The target, a KDP operon transcriptional regulator from Gammaproteobacteria: MTNVLIVEDEQAIRRFLRAALEGDGLRVYEAETLQRGLLEAATRKPDLIILDLGLPDGDGNDFIRDLRQWSAIPIIVLSARSEENG

The starting binder, a nanobody (VHH): QVQLVESGGGLVQAGGSLRLSCAASGFTSSILAVHWYRQAPGKEREWVAAIIIIIDSTHYADSVKGRFTISRDNAKNTVYLQMNSLKPEDTAVYYCNVVALRGPGLSEEYWGQGTQVTVSS

Predicted structure:
């Protein structure tokens, strides 16, 4: 089972991502802030992180730098307000 | 084996354009997303753009939105970064980054060796 952590503050985007990922058989965890995302990454040990760089509690690039101090978990990066499938 | 080869870099005048290519082999059916990153001298690597295959969407850093376009050629398993209206601050080594799923719980991240883009004023 592939576990995915979504770090995204917008509920509509989280709902869309969850539906798409669970439809492909992936297990999804969510975090609404960068600080919570780092905690969830450490405790849930996901196989993949989807990260919105535009979160309100900091710079998502700092999240990546902090995560890379202890983890090689692959990160898929997105910006908020994608219109492709929403 | 998995191979990522970036190309298309070079020297260009400010206001000009370049098209970068990332040719990927060995994982076409398992690719979840492709990113472009860049690193200027003395700076940390920064995310530039993404094409996220699993949700069929494209995303851009604010600094390049409206100027850069990421696209994919499904027939060639190649991702492109069209860079228009280039500025001296776009000068950097550009890296292709691929996130792939090889099986349940087997996610991996791959990096190319980079291609230099230099924008002169």
């Amino acid at each position: 089972m592939t576990n995915v952590l979504i770090v995204e503050d917008e509920q509509a985007i989280r709902r869309f991502l969850r539906a798409a990922l669970e439809g492909d058989g992936l297990r999804v965890y969510e975090a609404e802030t960068l600080q919570r995302g780092l905690l969830e990454a450490a405790t849930r040990k996901p196989d993949l992180i989807i990260l919105d760089l535009g979160l309100p509690d900091g710079d998502g690039n700092d999240f990546i730098r902090d995560l890379r101090q202890w983890s090689a978990i692959p990160i898929i990066v997105l910006s908020a307000r994608s219109e492709e499938n929403g | 084996q998995v191979q990522l080869v970036e190309s298309g870099g070079g020297l260009v005048q400010a206001g000009g354009s370049l098209r970068l290519s990332c040719a990927a082999s060995g994982f076409t059916s398992s690719i979840l997303a492709v990113h472009w990153y860049r690193q200027a001298p003395g700076k940390e690597r920064e995310w530039v753009a993404a094409i996220i295959i699993i949700i069929d969407s494209t995303h851009y850093a604010d600094s390049v939105k409206g100027r850069f376009t990421i696209s994919r050629d499904n027939a060639k398993n190649t991702v492109y970064l069209q860079m228009n209206s280039l500025k001296p601050e776009d000068t950097a080594v550009y890296y292709c980054n691929v996130v792939a799923l090889r099986g349940p719980g087997l996610s991996e991240e791959y990096w190319g060796q980079g291609t230099q883009v230099t924008v002169s004023s």

The site centred on a hydrophobic target strand, Ile76, Val77 and Leu78, covered by binder residues Ala33 and His35 of CDR1, framework Trp47, Ile52 and His59 of CDR2, and Val99 of CDR3. On one flank, binder Ile54 and Ile55 met a target helix bearing Phe16, Leu17, Ala20 and Leu21. On another helix, target Arg65 and Arg68 formed salt bridges with binder Glu44 and Glu109, respectively. Numbering is sequential along each chain and follows no antibody scheme.

All structures, and every verdict on whether binding rose, fell or held, were computed rather than measured. Each variant was made from and compared with the template, the best design up to that point.

## Variant 1: positions 29, 30 and 106

Ser29Gly and Ser30Ile in CDR1, with Leu106Tyr in CDR3, greatly reduced predicted binding. None of the original residues had a steady target contact, yet the variant could not be placed reliably on the target. The contacts did not explain the loss, and the starting design remained the template.

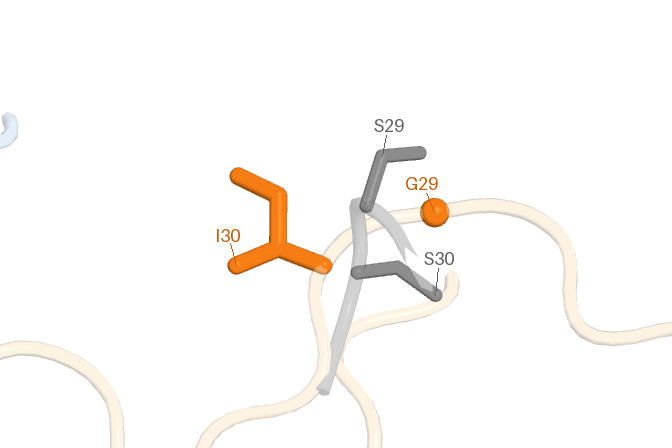
Ser30Ile and Ser29Gly overlaid on the template pose, with old side chains gray and new ones orange; target residues, blue in close-ups, are too distant to appear. The close-ups each come from a single predicted structure, whose polar contacts are dashed; the text follows the consensus of the predictions, so the two can differ.

## Variant 2: positions 32, 52 and 109

The combination of Leu32Tyr, Ile52Thr and Glu109Phe ranked far lower and was discarded. Binder Leu32 had only grazed target Leu48 and Ile76, whereas Ile52 had rested against target Ile76 and Leu78. No dependable complex emerged. Threonine offered less nonpolar surface, and phenylalanine could not retain the salt bridge to target Arg68, so either might have contributed.

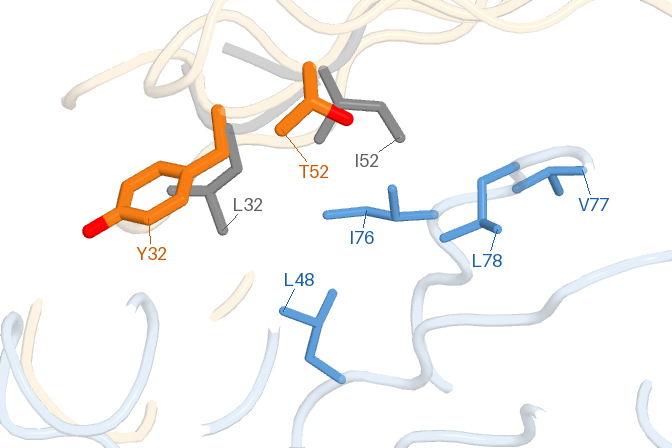
Ile52Thr and Leu32Tyr overlaid on the template pose, with target Leu48, Ile76, Val77 and Leu78.

## Variant 3: positions 99, 105 and 109

Together, Val99Ile, Gly105Arg and Glu109Thr were expected to hurt binding severely. These CDR3 positions had supplied, in order, packing against target Ile76, a backbone hydrogen bond to Thr2 and the salt bridge with Arg68. The new binding geometry was uncertain, and no single substitution could be blamed.

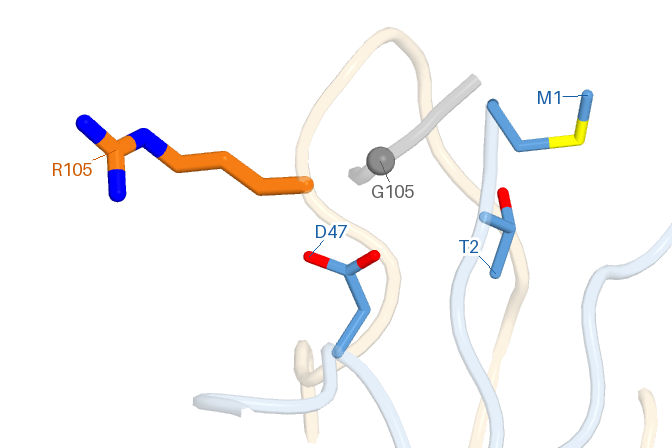
Gly105Arg overlaid on the template pose, beside target Met1, Thr2 and Asp47.

## Variant 4: positions 55, 57 and 104

With Ile55Val, Ser57Tyr and Pro104Val, predicted binding fell sharply. Binder Ser57 had lacked a steady partner and Pro104 had merely brushed the target's N-terminus, but Ile55 had lain against target Phe16, Leu17 and Ala20. The shorter valine may have covered that patch less well, although there was no reliable model to confirm it.

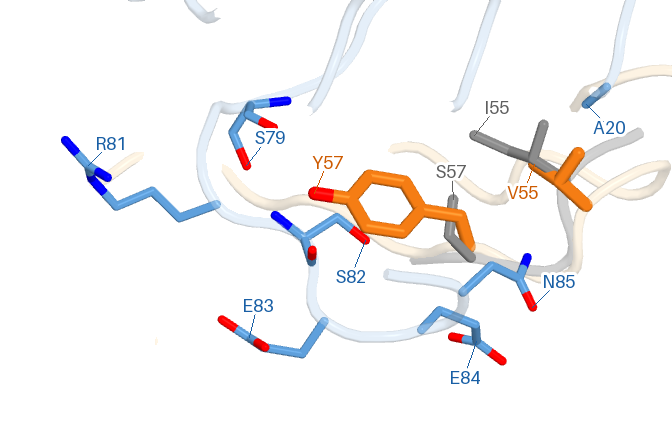
Ile55Val and Ser57Tyr overlaid on the template pose, with target Ala20, Ser79 and Arg81 through Asn85.

## Variant 5: positions 32, 101 and 109

Leu32Met, Leu101Ile and Glu109Arg gave a design that ranked far below the template. Both binder leucines had been marginal to the interface. Arginine at 109 put a positive charge where glutamate had paired with target Arg68, making repulsion a plausible contributor, though the variant's placement remained unresolved.

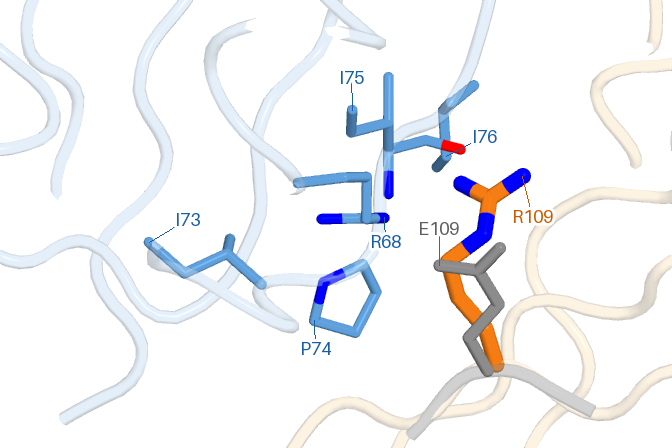
Glu109Arg overlaid on the template pose, with target Arg68 and Ile73 through Ile76.

## Variant 6: positions 52, 101 and 107

Introducing Ile52Leu, Leu101Glu and Ser107Asp strongly reduced predicted binding. Leucine altered the branching of a side chain fitted against target Ile76 and Leu78, while aspartate brought charge to a position that had rested on target Pro74. Poor shape matching or the cost of desolvating a carboxylate could have mattered, but the new contacts could not be established.

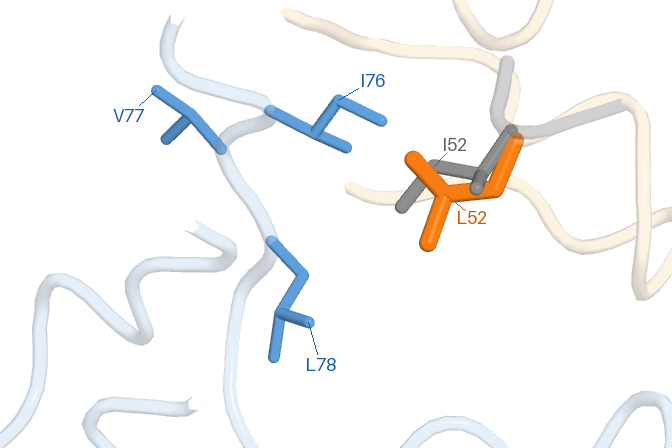
Ile52Leu overlaid on the template pose, against target Ile76, Val77 and Leu78.

## Variant 7: positions 52, 56 and 107

The variant carrying Ile52Thr, Asp56Gly and Ser107Ala ranked far lower. It had no well-defined position on the target. Binder Asp56 had made no lasting contact, while Ser107 had met target Pro74. Another loss involving Ile52 suggested that its fit to the strand mattered, although it was never replaced alone.

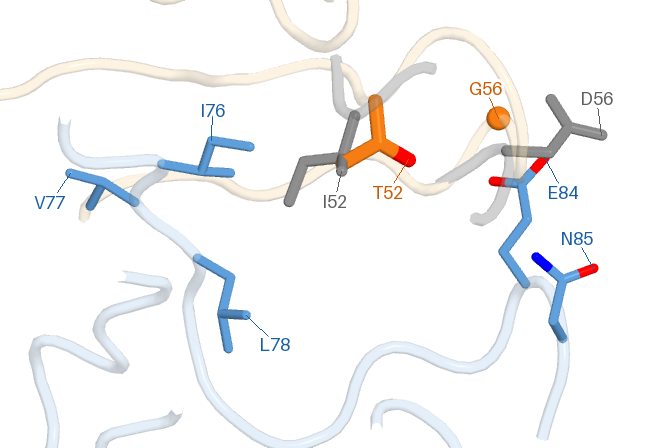
Ile52Thr and Asp56Gly overlaid on the template pose, with target Ile76 through Leu78, Glu84 and Asn85.

## Variant 8: position 57

Ser57Asn alone was expected to hurt binding badly. This CDR2 serine had no persistent target partner, yet replacing it left no trustworthy model of the complex. The contacts offered no explanation; an effect on loop conformation was one possibility.

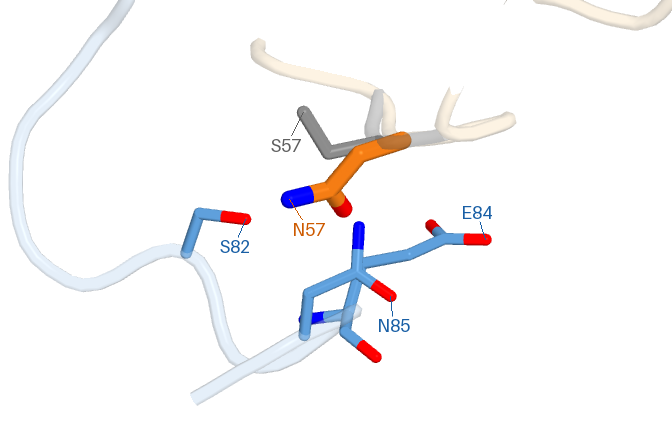
Ser57Asn overlaid on the template pose, near target Ser82, Glu84 and Asn85.

## Variant 9: positions 55, 104 and 107

After Ile55Lys, Pro104Ile and Ser107Gly, predicted binding was much reduced. Lysine put a charge at the position facing the target's nonpolar Phe16, Leu17 and Ala20. Losing a proline and gaining a glycine may also have loosened CDR3. Without a credible bound structure, both explanations stayed tentative.

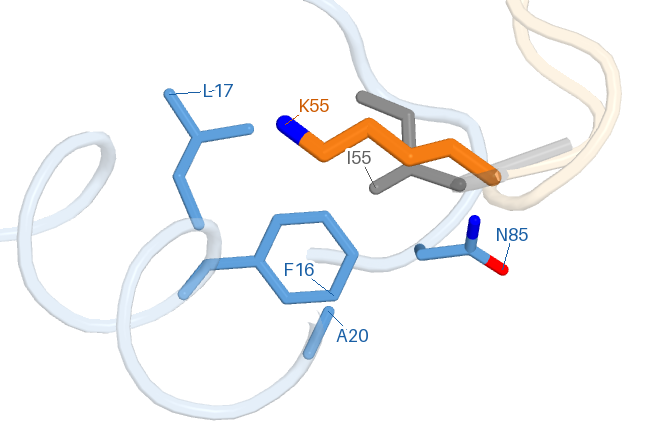
Ile55Lys overlaid on the template pose, with target Phe16, Leu17, Ala20 and Asn85.

## Variant 10: positions 55, 59 and 103

Ile55Ser, His59Phe and Gly103Leu together ranked far lower. Binder His59 had leaned on target Leu78, and Gly103 had scarcely reached target Thr2. The small, polar serine probably gave up hydrophobic contact with the helix, but the complex was poorly defined and the effects could not be separated.

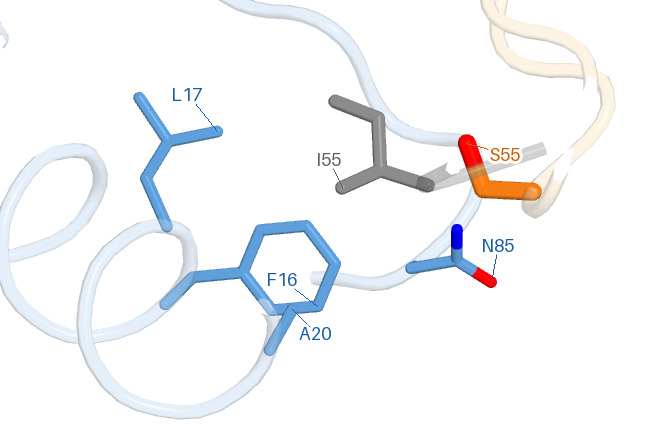
Ile55Ser overlaid on the template pose, with target Phe16, Leu17, Ala20 and Asn85.

## Variant 11: positions 56, 59 and 107

The set Asp56Asn, His59Tyr and Ser107His lowered predicted binding by a wide margin. Larger side chains replaced those that had met target Leu78 and Pro74. Crowding was conceivable at either place, although the modelled arrangement was too uncertain to show it.

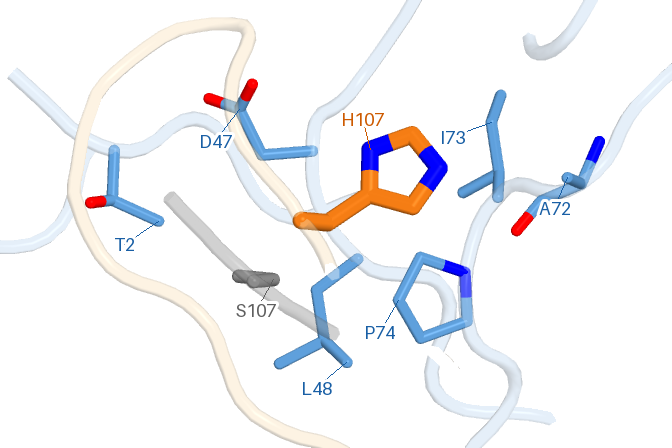
Ser107His with target Thr2, Asp47, Leu48 and Ala72 through Pro74.

## Variant 12: position 99

On its own, Val99Ile ranked far below the template. The binder's valine had sat against target Ile76, and one extra methylene group was enough to leave the binding mode undetermined. Since hydrophobic character was preserved, the result suggested a tight limit on size or shape.

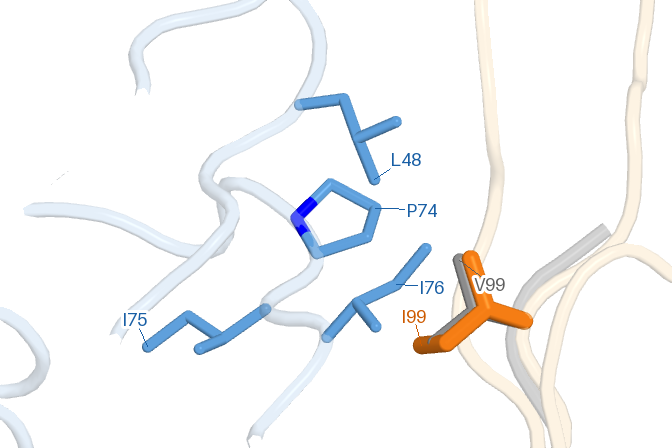
Val99Ile overlaid on the template pose, with target Leu48 and Pro74 through Ile76.

## Variant 13: position 57

Ser57Ala greatly reduced predicted binding. As with asparagine, no convincing complex was obtained, and no steady contact of the serine accounted for the loss. Both replacements removed its hydroxyl, which hinted that this group helped to organize CDR2.

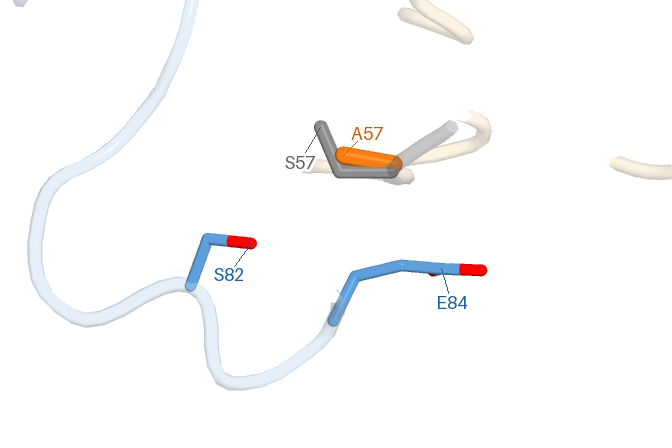
Ser57Ala overlaid on the template pose, near target Ser82 and Glu84.

## Variant 14: position 55

The single substitution Ile55Arg was expected to hurt binding heavily. Arginine's contacts could not be assigned, but the loss here belonged to position 55 alone. A charged guanidinium group was presumably a poor match for target Phe16, Leu17 and Ala20, in keeping with the lysine variant.

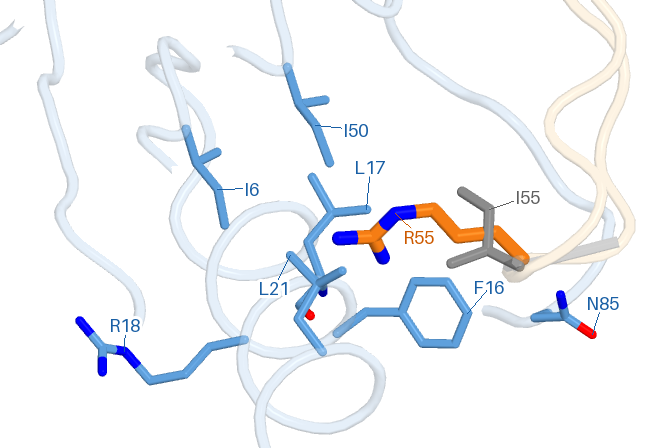
Ile55Arg overlaid on the template pose, with target residues including Phe16, Leu17, Arg18, Leu21 and Ile50.

## Variant 15: positions 35, 50 and 108

Combining His35Tyr, Ala50Ile and Glu108Ile produced a far lower ranking. Binder Ala50 and Glu108 had made only glancing contact, whereas His35 had covered target Ile76 and Val77 and hydrogen-bonded to the Val77 backbone. Added bulk at 35 and 50 may have disrupted this fit, though no secure placement was found. The template was still the starting design.

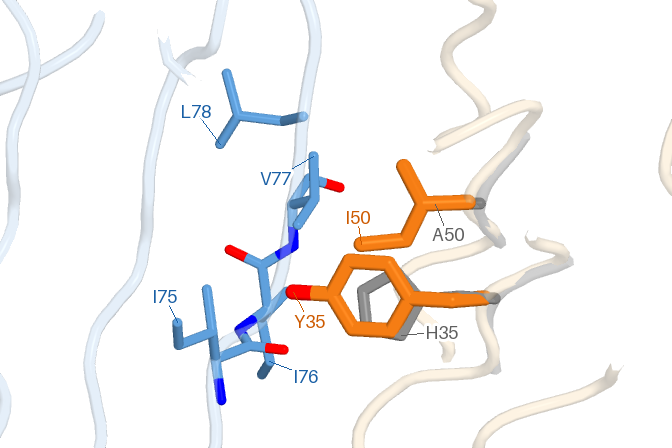
His35Tyr and Ala50Ile overlaid on the template pose, along target Ile75 through Leu78.

## Variant 16: positions 29, 30 and 54

With Ser29Gly, Ser30Lys and Ile54Tyr, predicted binding was improved. Binder Ile54 had contacted only target Leu21. Tyrosine spread across Ala20, Leu21 and Asp24, hydrogen-bonding to Asp24 and the Ala20 backbone. Binder Lys30 formed a salt bridge with the same aspartate, where serine had lacked a steady partner. Position 29 stayed disengaged, while binder Leu32 settled against target Ile76.

A ring tipped with a hydroxyl seemed well suited to this boundary between nonpolar and acidic surface, but its contribution was not isolated. All three substitutions passed into the new template.

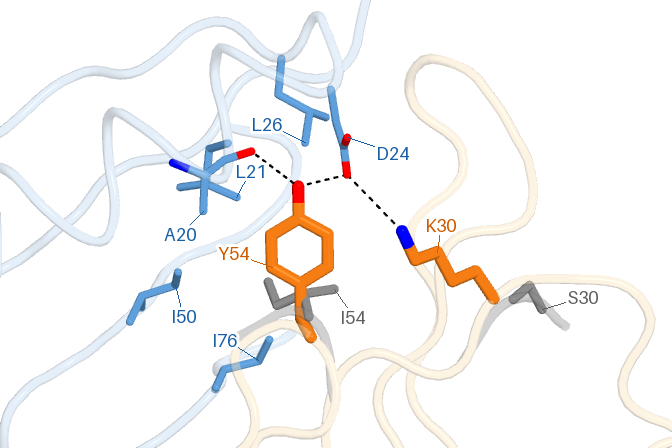
Ile54Tyr and Ser30Lys with target Ala20, Leu21, Asp24, Leu26, Ile50 and Ile76.

## Variant 17: position 55

Ile55Phe ranked higher than the new template and was carried forward. In that template, binder Ile55 had retained contact only with target Phe16. Phenylalanine instead engaged Leu17, Ala20 and Leu21 on the helix and reached Ile50 on a strand. Its broad, nonpolar ring probably filled the space between them better, consistent with the losses in variants bearing smaller or charged residues here.

Elsewhere, binder Trp47 gained a backbone hydrogen bond with target Asn61. The improvement came despite apparent costs: binder Lys30 lost its salt bridge, Tyr54 lost its packing against target Ala20, and Glu44 came near the like charge of target Asp62.

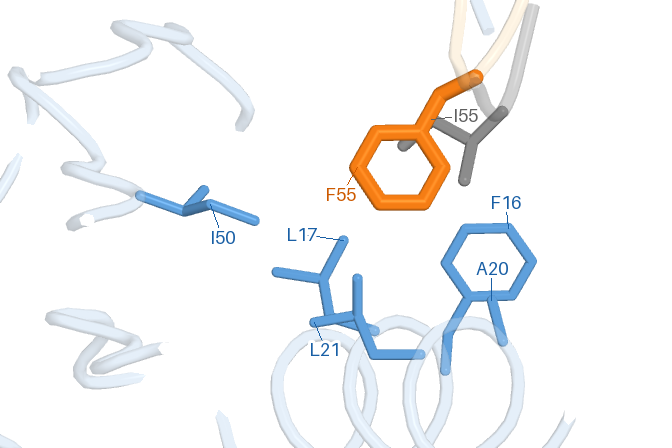
Ile55Phe among target Phe16, Leu17, Ala20, Leu21 and Ile50.

## Variant 18: position 105

Gly105Glu reduced predicted binding and was not retained. The binder's glycine had formed a backbone hydrogen bond to target Thr2, whereas glutamate only skimmed Met1, Thr2 and Asp47. Binder Trp47 also lost its packing against target Ser79. The loop may have needed glycine's conformational freedom, and a carboxylate near target Asp47 may have been unfavorable.

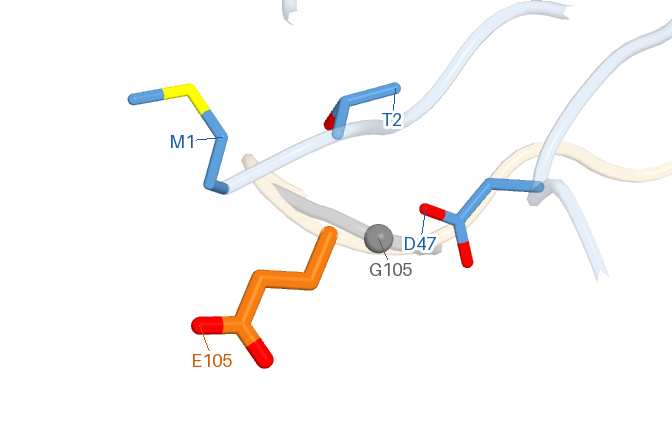
Gly105Glu beside target Met1, Thr2 and Asp47.

## The resulting interface

Variant 17 was the best design overall: QVQLVESGGGLVQAGGSLRLSCAASGFTGKILAVHWYRQAPGKEREWVAAIIIYFDSTHYADSVKGRFTISRDNAKNTVYLQMNSLKPEDTAVYYCNVVALRGPGLSEEYWGQGTQVTVSS

It carried Ser29Gly, Ser30Lys, Ile54Tyr and Ile55Phe, ranked far above the starting design and had a confidently predicted interface.

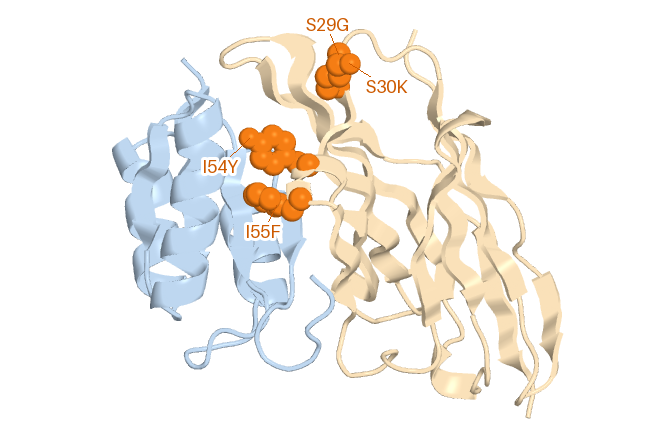
The final complex, with the target pale blue, the binder pale orange and side chains that differ from the start as orange spheres.

The predictions favored a close, largely nonpolar cover for the target's Ile76 to Leu78 strand, supplied by binder Leu32, Ala33, His35, Trp47, Ile52, His59 and Val99, with the histidines adding hydrogen bonds to the target backbone. At the adjoining helix they favored aromatic residues: phenylalanine at 55 for the hydrophobic patch and, on less direct evidence, tyrosine at 54 to reach target Asp24. Around the edge, the best design kept glutamates at 44 and 109 opposite target Arg65 and Arg68, and the small Gly105 and Ser107 beside target Thr2 and Pro74.

The clearest things to avoid, by these predictions, were arginine at 55, extra bulk at 99, glutamate at 105 and replacement of Ser57, which lay against target Gly86 in the final model. Changes at 35, 52, 59, 107 and 109 also accompanied large losses, but only in combination, so the case for conserving each was less certain.